Designing a nanobody against a TusA family sulfurtransferase

How can a protein grip a surface where charged side chains, polar backbone and small greasy patches lie side by side? Every polar group it covers gives up water and needs a new partner. That is the problem this site poses on a sulfurtransferase TusA family protein from Alphaproteobacteria. All structures and changes in binding here are computational predictions, and none is measured.

The target: MHSTTPRQDSTVPDFHLDITDQVCPLTFVRTKLVIERMAPGQVVEVRLKGAEPLENVPRSVKEFGHSVLSLEAEGPSNGPNDIHILLIRKEKA

The starting nanobody: QVQLQESGGGLVQAGGSLRLSCAASGRTSSVYRMGWFRQAPGTEREFVAAINWDSGRTYYADSVKGRFTISIDKAKNTVYLQMNSLKPEDTAVYYCAANTSEEGPGKYDYWGQGTQVTVSS

Predicted structure:
Amino acid sequence: MHSTTPRQDSTVPDFHLDITDQVCPLTFVRTKLVIERMAPGQVVEVRLKGAEPLENVPRSVKEFGHSVLSLEAEGPSNGPNDIHILLIRKEKA
Amino acid sequence: QVQLQESGGGLVQAGGSLRLSCAASGRTSSVYRMGWFRQAPGTEREFVAAINWDSGRTYYADSVKGRFTISIDKAKNTVYLQMNSLKPEDTAVYYCAANTSEEGPGKYDYWGQGTQVTVSS
């Protein structure tokens, strides 16, 4: 029963991770570890905040060859200390 | 442990509406995401909609987008699926499911017993 749906307005995450209480390098380390458990094409929903993680985690994910599908504030405000939702798709190699 | 109980299914004419409810009990503080799935005879269970418990972020299958709305009432520990513009192909048993993993794979570990929705032409 673990199939993903074919399509929708937004990608349904297969994994989730909350790093809102983490600082670098743990923010990226934990994100990398979750991605390593994923199959190609799967998506992780990452909750994060802070100027450094918001810049560094998406950049590092891209540098490792994976796709950032979106990065959006979870609530109405969009400052660096507000929680954001980062969607990452694991790419093949 | 989380227990899920669906209600609100029934028979409705095409173009009509139904609202499904899913009451959650037990260790509901561990719930990350609630979902609705459906299964018609001779088919595999398919994703319909999901909602994150804390943030209210929603996800929908393409086949129901614009017609179905998932929502949550945290005070009642209840998730709703408002189904509008129903079509005969929406006929299925609808299941409520809960993802309680703290982090990692988004598996739905808890399931309700299902509620039948039948849409007549």

Residues are numbered sequentially along each chain, without an antibody numbering scheme. Initially, the binder's CDR1 and CDR2 loops surround target Glu45, a strand residue, while CDR3 runs along target Asp14 to Leu17. Each step applies one or more swaps to the reference, meaning the best design so far.

Step 1. What does N52D+S55K+Y59L do in CDR2? Result: the modelled interface deteriorates, and no reliable pose emerges. Binder Asn52 and Tyr59 both hydrogen-bond to target Glu45 in the reference, and binder Ser55 rests on target Glu74. Aspartate may repel Glu45 and leucine cannot hydrogen-bond to it, which could outweigh any attraction the lysine offers.

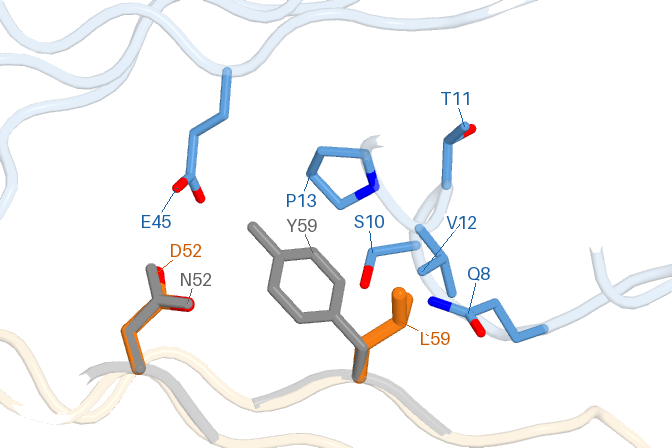
Y59L and N52D overlaid on the reference pose near target Val12, Pro13 and Glu45, with old side chains gray, new ones orange and target residues blue. In every panel, a dashed line is a polar contact in that particular model; some don't hold up in repeat predictions, and the text doesn't count them.

Step 2. How does R33Y fare in CDR1? Result: the calculation disfavors it. Binder Arg33 forms a salt bridge with target Glu45 and lies against target Pro13, whereas the tyrosine variant has no dependable pose. Since this swap comes alone, it suggests that a ring cannot replace the positive charge.

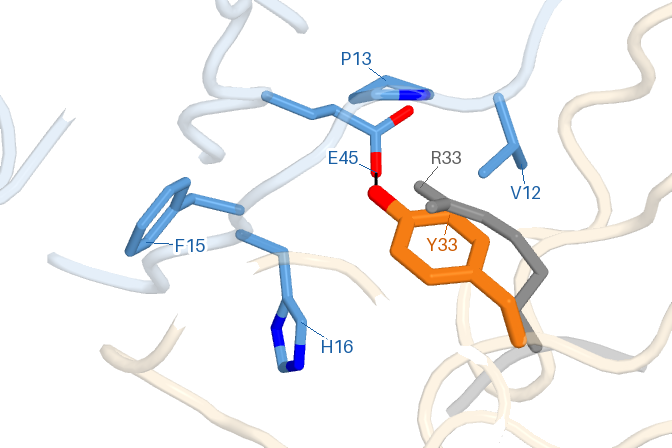
R33Y with target Pro13, His16 and Glu45.

Step 3. What about Y32I+Y59W, in CDR1 and CDR2? Result: the modelled interface deteriorates, leaving the pose uncertain. Both binder tyrosines hydrogen-bond to target Glu45; Tyr32 also touches target His16, and Tyr59 covers target Val12 and Pro13. The variant lacks both hydroxyls and changes both shapes, so we cannot single out a cause.

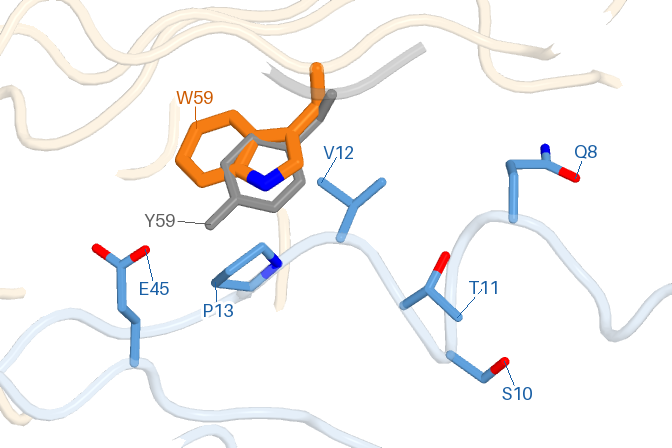
Y59W with target Val12, Pro13 and Glu45.

Step 4. Where does N99S+S101E in CDR3 lead? Result: it is disfavored, with no settled pose. Binder Asn99 only grazes target His16, and binder Ser101 bonds to it through backbone that glutamate also has. These contacts do not explain the loss.

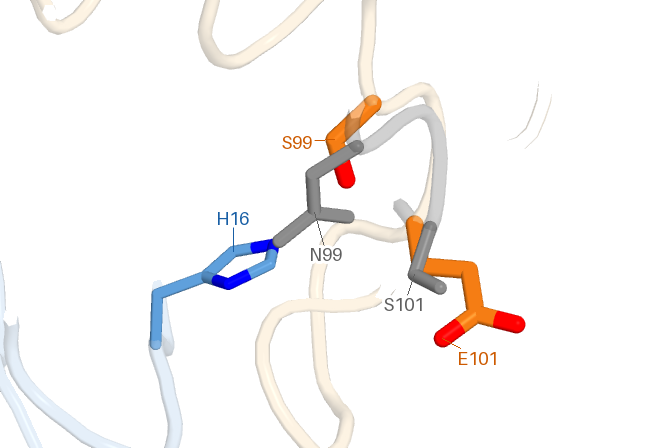
S101E and N99S with target His16.

Step 5. What happens with Y32D+R57A+E103L, one swap in each CDR? Result: the modelled interface deteriorates and the binder cannot be placed reliably. Binder Arg57 loses the charge that pairs with target Glu45 and Glu72, and binder Glu103 the charge that pairs with target Arg30, on a helix. Binder Asp32 also puts an acid where tyrosine met target Glu45. Any of these could contribute.

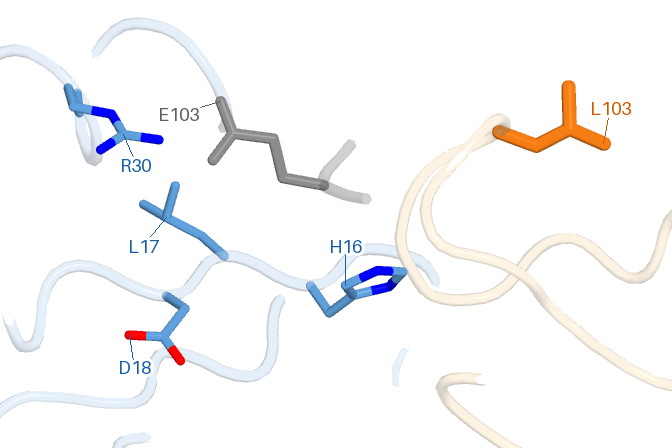
E103L overlaid on the reference pose, with target Leu17, Asp18 and Arg30.

Step 6. How is R33N+S55H+R57L received? Result: the calculation disfavors it and finds no convincing pose. Both binder arginines that pair with target Glu45 disappear, while histidine replaces the small serine beside target Glu74. Removing so much positive charge from an acidic patch is a plausible cause.

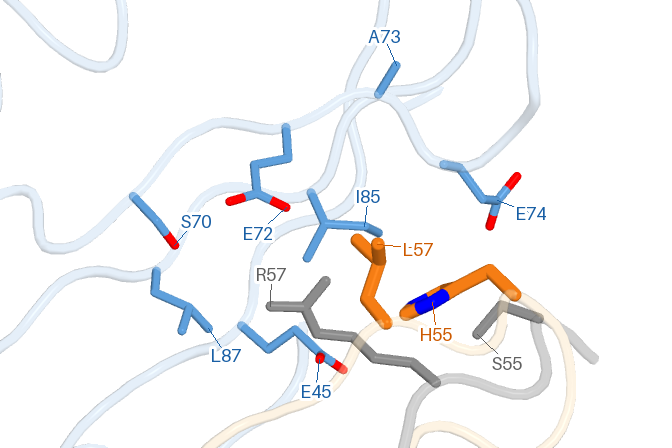
R57L and S55H with target Glu45, Glu72, Glu74 and Ile85.

Step 7. What comes of G104M+K107Y in CDR3? Result: the modelled interface deteriorates, without a clear pose. Binder Gly104 hydrogen-bonds to target His16, backbone to backbone, while binder Lys107 has no lasting contact. Glycine may permit a loop shape that larger residues resist, though this pair cannot establish that.

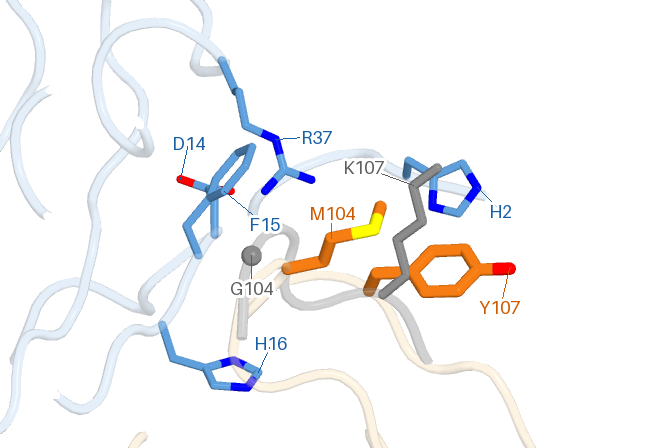
G104M and K107Y overlaid on the reference pose, with target Asp14, Phe15, His16 and Arg37.

Step 8. And E102Y+E103D, in the same loop? Result: the modelled interface improves, and this becomes the reference. Binder Glu102 offered a backbone bond to target His16; Tyr102 instead lies against target Asp18. Binder Asp103 keeps the salt bridge to target Arg30 and, in place of packing on target Leu17, bonds to the backbone of Asp18. Elsewhere, binder Asn99 gains a bond to His16 and binder Arg57 releases target Glu45. Removing an acid near Asp18 may help, as may the shorter reach of aspartate.

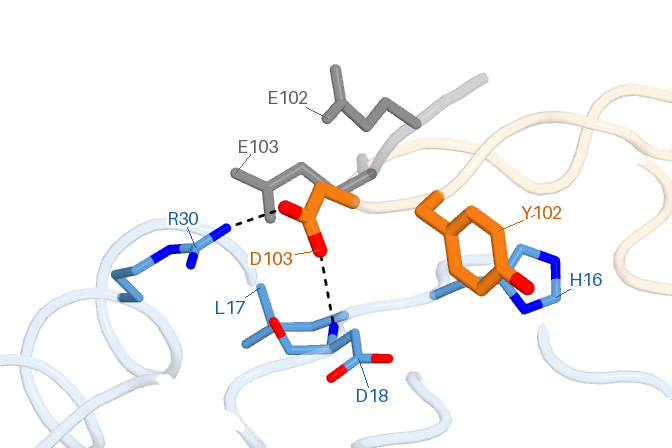
E103D and E102Y with target His16, Leu17, Asp18 and Arg30.

Step 9. What follows from Y102R+D103R+P105L? Result: it is strongly disfavored, and no trustworthy pose remains. The binder gives up the tyrosine on target Asp18 and the proline on target Phe15. It also reverses the charge facing target Arg30, probably trading attraction for repulsion.

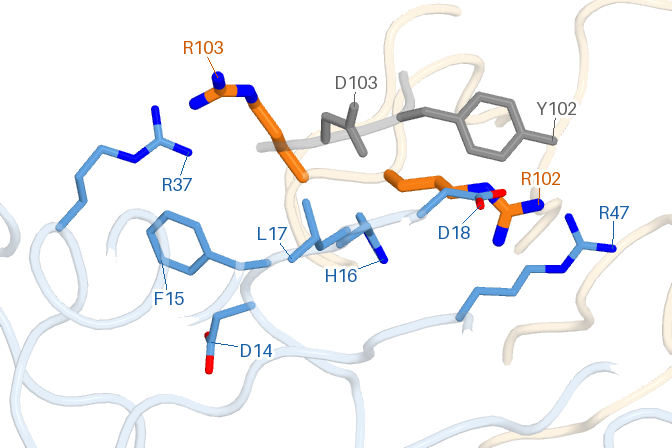
Y102R and D103R overlaid on the reference pose, with target His16, Leu17, Asp18 and Arg37.

Step 10. What is the effect of S55D+G104D+G106P? Result: the modelled interface deteriorates sharply, and the pose is unresolved. Binder Gly104 and Gly106 pair with the backbone of target His16 and Asp14. Proline has no amide hydrogen and restricts the chain, so it may disrupt this pairing. Binder Asp55 could also repel target Glu74.

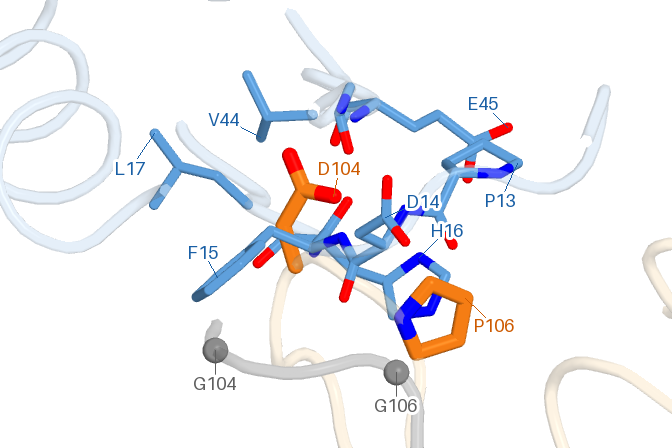
G104D and G106P overlaid on the reference pose, with target Asp14, Phe15 and His16.

Step 11. How does Y32Q+Y59F+D103Y compare? Result: the calculation heavily disfavors it, giving no secure pose. Binder position 32 loses its ring on target His16, position 59 its hydroxyl for target Glu45, and position 103 its charge for target Arg30. Weakened polar anchoring in separate regions may be responsible.

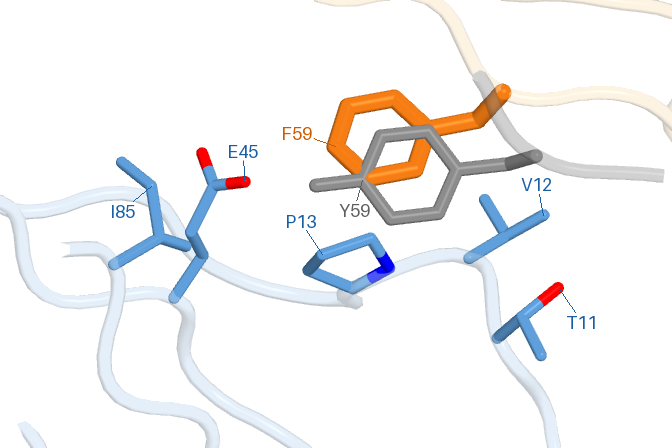
Y59F with target Val12, Pro13 and Glu45.

Step 12. What do we get from D103F+P105L? Result: a large deterioration of the modelled interface, with no reliable placement. Phenylalanine cannot reproduce the bonds from binder Asp103 to target Arg30 and the Asp18 backbone. Leucine, although greasy, may not shape the loop over target Phe15 as proline does.

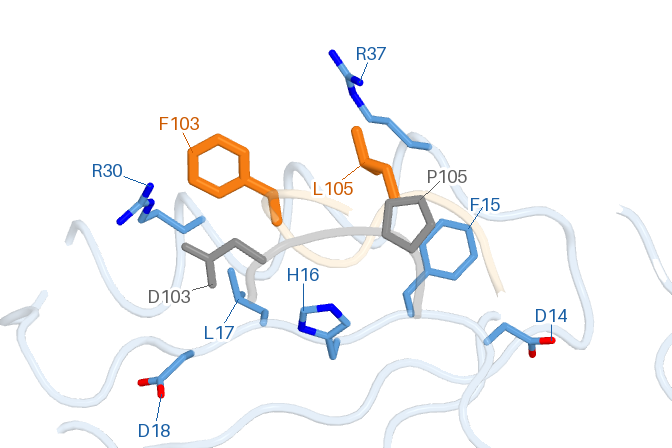
D103F and P105L with target Phe15, Asp18 and Arg30.

Step 13. What about D54I+T100L+G106I, in CDR2 and CDR3? Result: the modelled interface improves greatly, giving a new reference. Binder Ile106 retains glycine's backbone bond to target Asp14 and adds packing along target Pro13, Asp14, Phe15 and His16. Binder Tyr32 gains a bond to His16 as Asn99 loses one. Positions 54 and 100 make no persistent contact before or after, so the added packing is the likeliest explanation, though it is not tested alone.

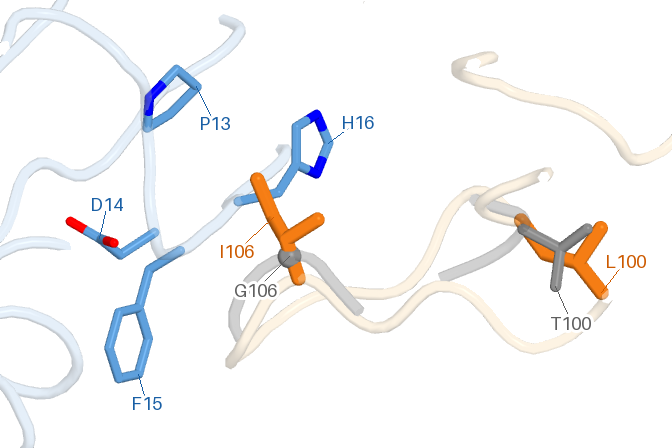
G106I and T100L with target Pro13, Asp14, Phe15 and His16.

Step 14. How does R33I+Y59M+Y102M turn out? Result: it is strongly disfavored. Binder Ile33 loses the salt bridge to target Glu45, and binder Met59 still covers target Val12 and Pro13 but loses the hydrogen bond to Glu45. The pose shifts, and binder Arg57 parts from target Glu72. Binder Met102 reaches target His16 and Asp18, where tyrosine only brushed His16, but this apparently cannot make up for the lost polar bonds.

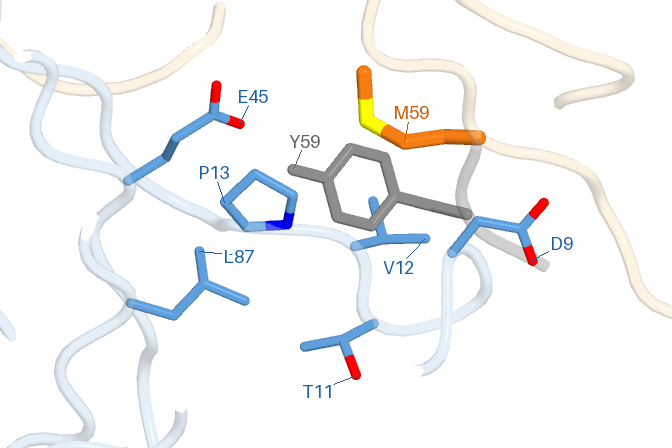
Y59M with target Thr11, Val12, Pro13 and Glu45.

Step 15. And Y59M+D103I? Result: the modelled interface deteriorates severely, and no firm pose is found. Binder Tyr59 and Asp103 each combine packing with polar bonds, notably to target Glu45 and Arg30 respectively. Their replacements can offer only packing, which seems insufficient.

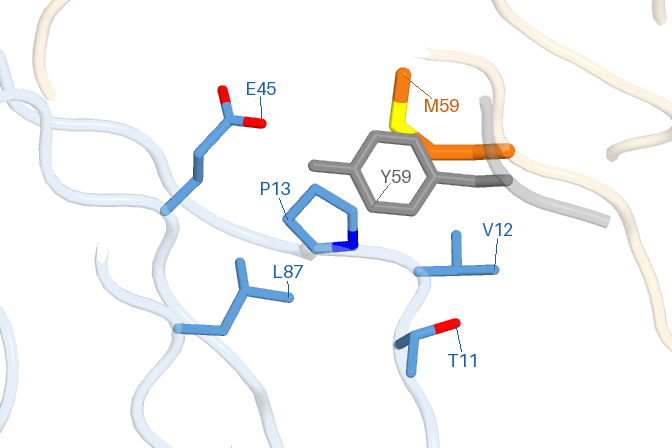
Y59M with target Val12, Pro13, Glu45 and Leu87.

Step 16. What does Y32F do in CDR1? Result: the calculation favors it, and it joins the reference. Binder Tyr32 hydrogen-bonded to target His16 and Glu45 and packed against His16 and target Arg47, yet Phe32 has no consistent contact. Meanwhile binder Arg57 regains its salt bridge to Glu45 and touches target Ile85, and binder Tyr59 packs against Glu45. Removing the hydroxyl may let these neighbours settle better, a reminder that a hydrogen bond is not always a net gain.

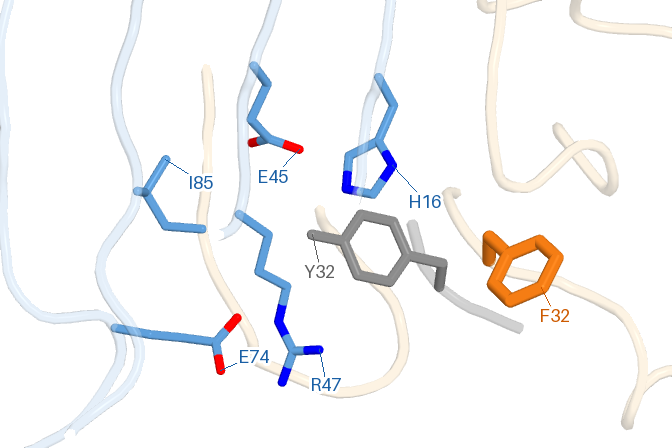
Y32F with target His16, Glu45 and Arg47.

Step 17. How does R33W fare in that loop? Result: the modelled interface deteriorates. Binder Trp33 lies on target Pro13 and Glu45 but cannot form arginine's salt bridge. Binder Phe32 gains contact with target His16 and Asn52 bonds to Glu45, while binder Tyr59 and Tyr102 lose packing on Glu45 and His16 respectively. As in step 2, the charge appears to be worth more than a ring.

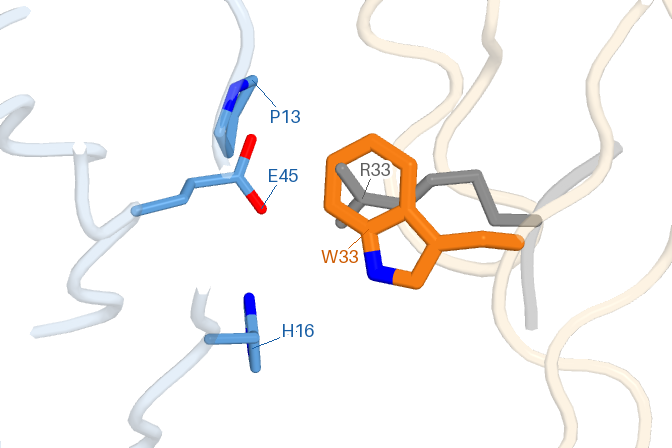
R33W with target Pro13, His16 and Glu45.

Step 18. What is the outcome of N52R+W53V+K107T? Result: it is favored by the calculation and becomes the reference. Binder Asn52 has no stable contact at this stage, whereas Arg52 forms a salt bridge with target Glu45, despite approaching the like-charged target Arg47. Binder Arg57 releases Glu45, and binder Tyr102 and Asp103 lose bonds to target His16. Positions 53 and 107 have no regular contact either way. The new bridge may explain the gain, but the swaps are not separated.

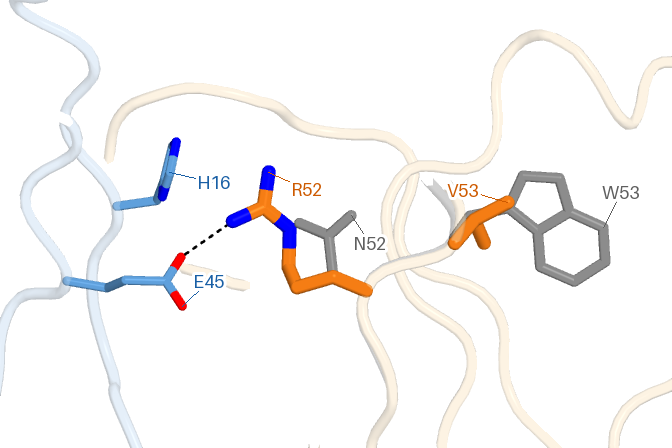
N52R and W53V with target His16 and Glu45.

Step 19. What happens with Y102F+D103Q+G104Y? Result: the modelled interface deteriorates greatly. Binder Phe102 keeps its packing but loses the hydrogen bond to target Asp18. Binder Gln103 merely skims target His16, giving up Leu17, the Asp18 backbone and Arg30. Binder Tyr104 preserves the backbone bond to His16 and adds contact with target Phe15, Leu17, Val34 and Arg37. A large residue can therefore fit there, but its packing seemingly fails to repay the polar losses.

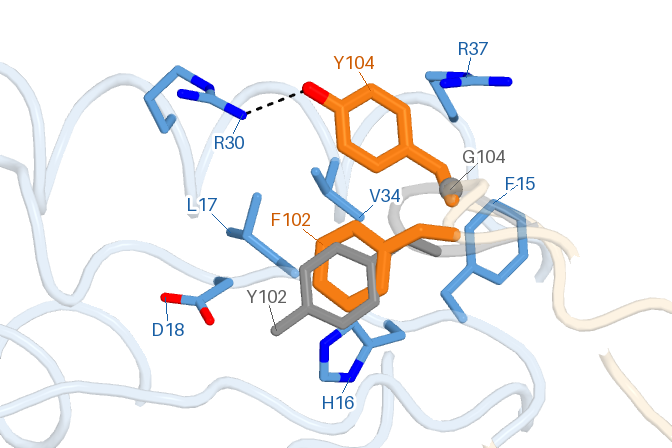
G104Y and Y102F with target Phe15, Leu17, Asp18, Val34 and Arg37.

The best design overall comes from step 18 and carries Y32F+N52R+W53V+D54I+T100L+E102Y+E103D+G106I+K107T. The calculation favors it strongly over the start and models its interface with confidence.

Its sequence: QVQLQESGGGLVQAGGSLRLSCAASGRTSSVFRMGWFRQAPGTEREFVAAIRVISGRTYYADSVKGRFTISIDKAKNTVYLQMNSLKPEDTAVYYCAANLSYDGPITYDYWGQGTQVTVSS

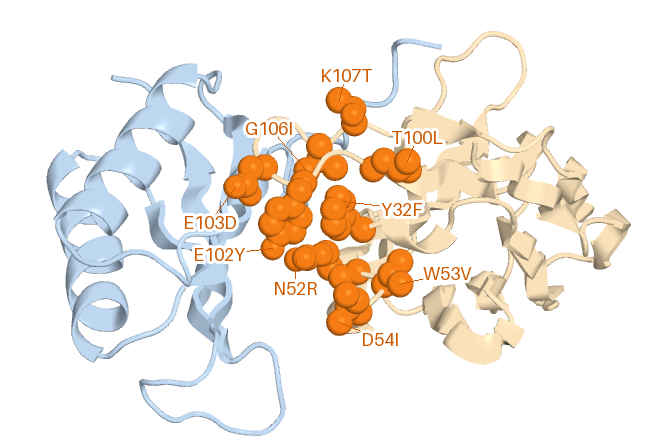
The final complex, with the target pale blue, the binder pale orange and side chains that differ from the start as orange spheres.

So what does this target want? Around target Glu45 and Glu72, the predictions favor positive charge and hydrogen-bond donors: binder Arg33, Arg52 and Arg57, with Tyr59 also covering target Val12 and Pro13. The case for Arg33 is the most direct, since it is swapped alone. At binder position 32, phenylalanine is preferred to tyrosine.

Along target Asp14 to Asp18, the predictions favor a CDR3 that pairs backbone to backbone through positions 104 and 106. Binder Tyr102 meets target Asp18, a short acid at 103 holds target Arg30, Pro105 rests on target Phe15, and Ile106 adds hydrophobic packing. Most of this evidence comes from combined swaps. The changes to avoid, by these calculations, are removing the arginines facing the acidic patch, replacing Tyr59, and neutralizing or reversing the charge at 103. Added packing appears to pay when those polar anchors stay in place.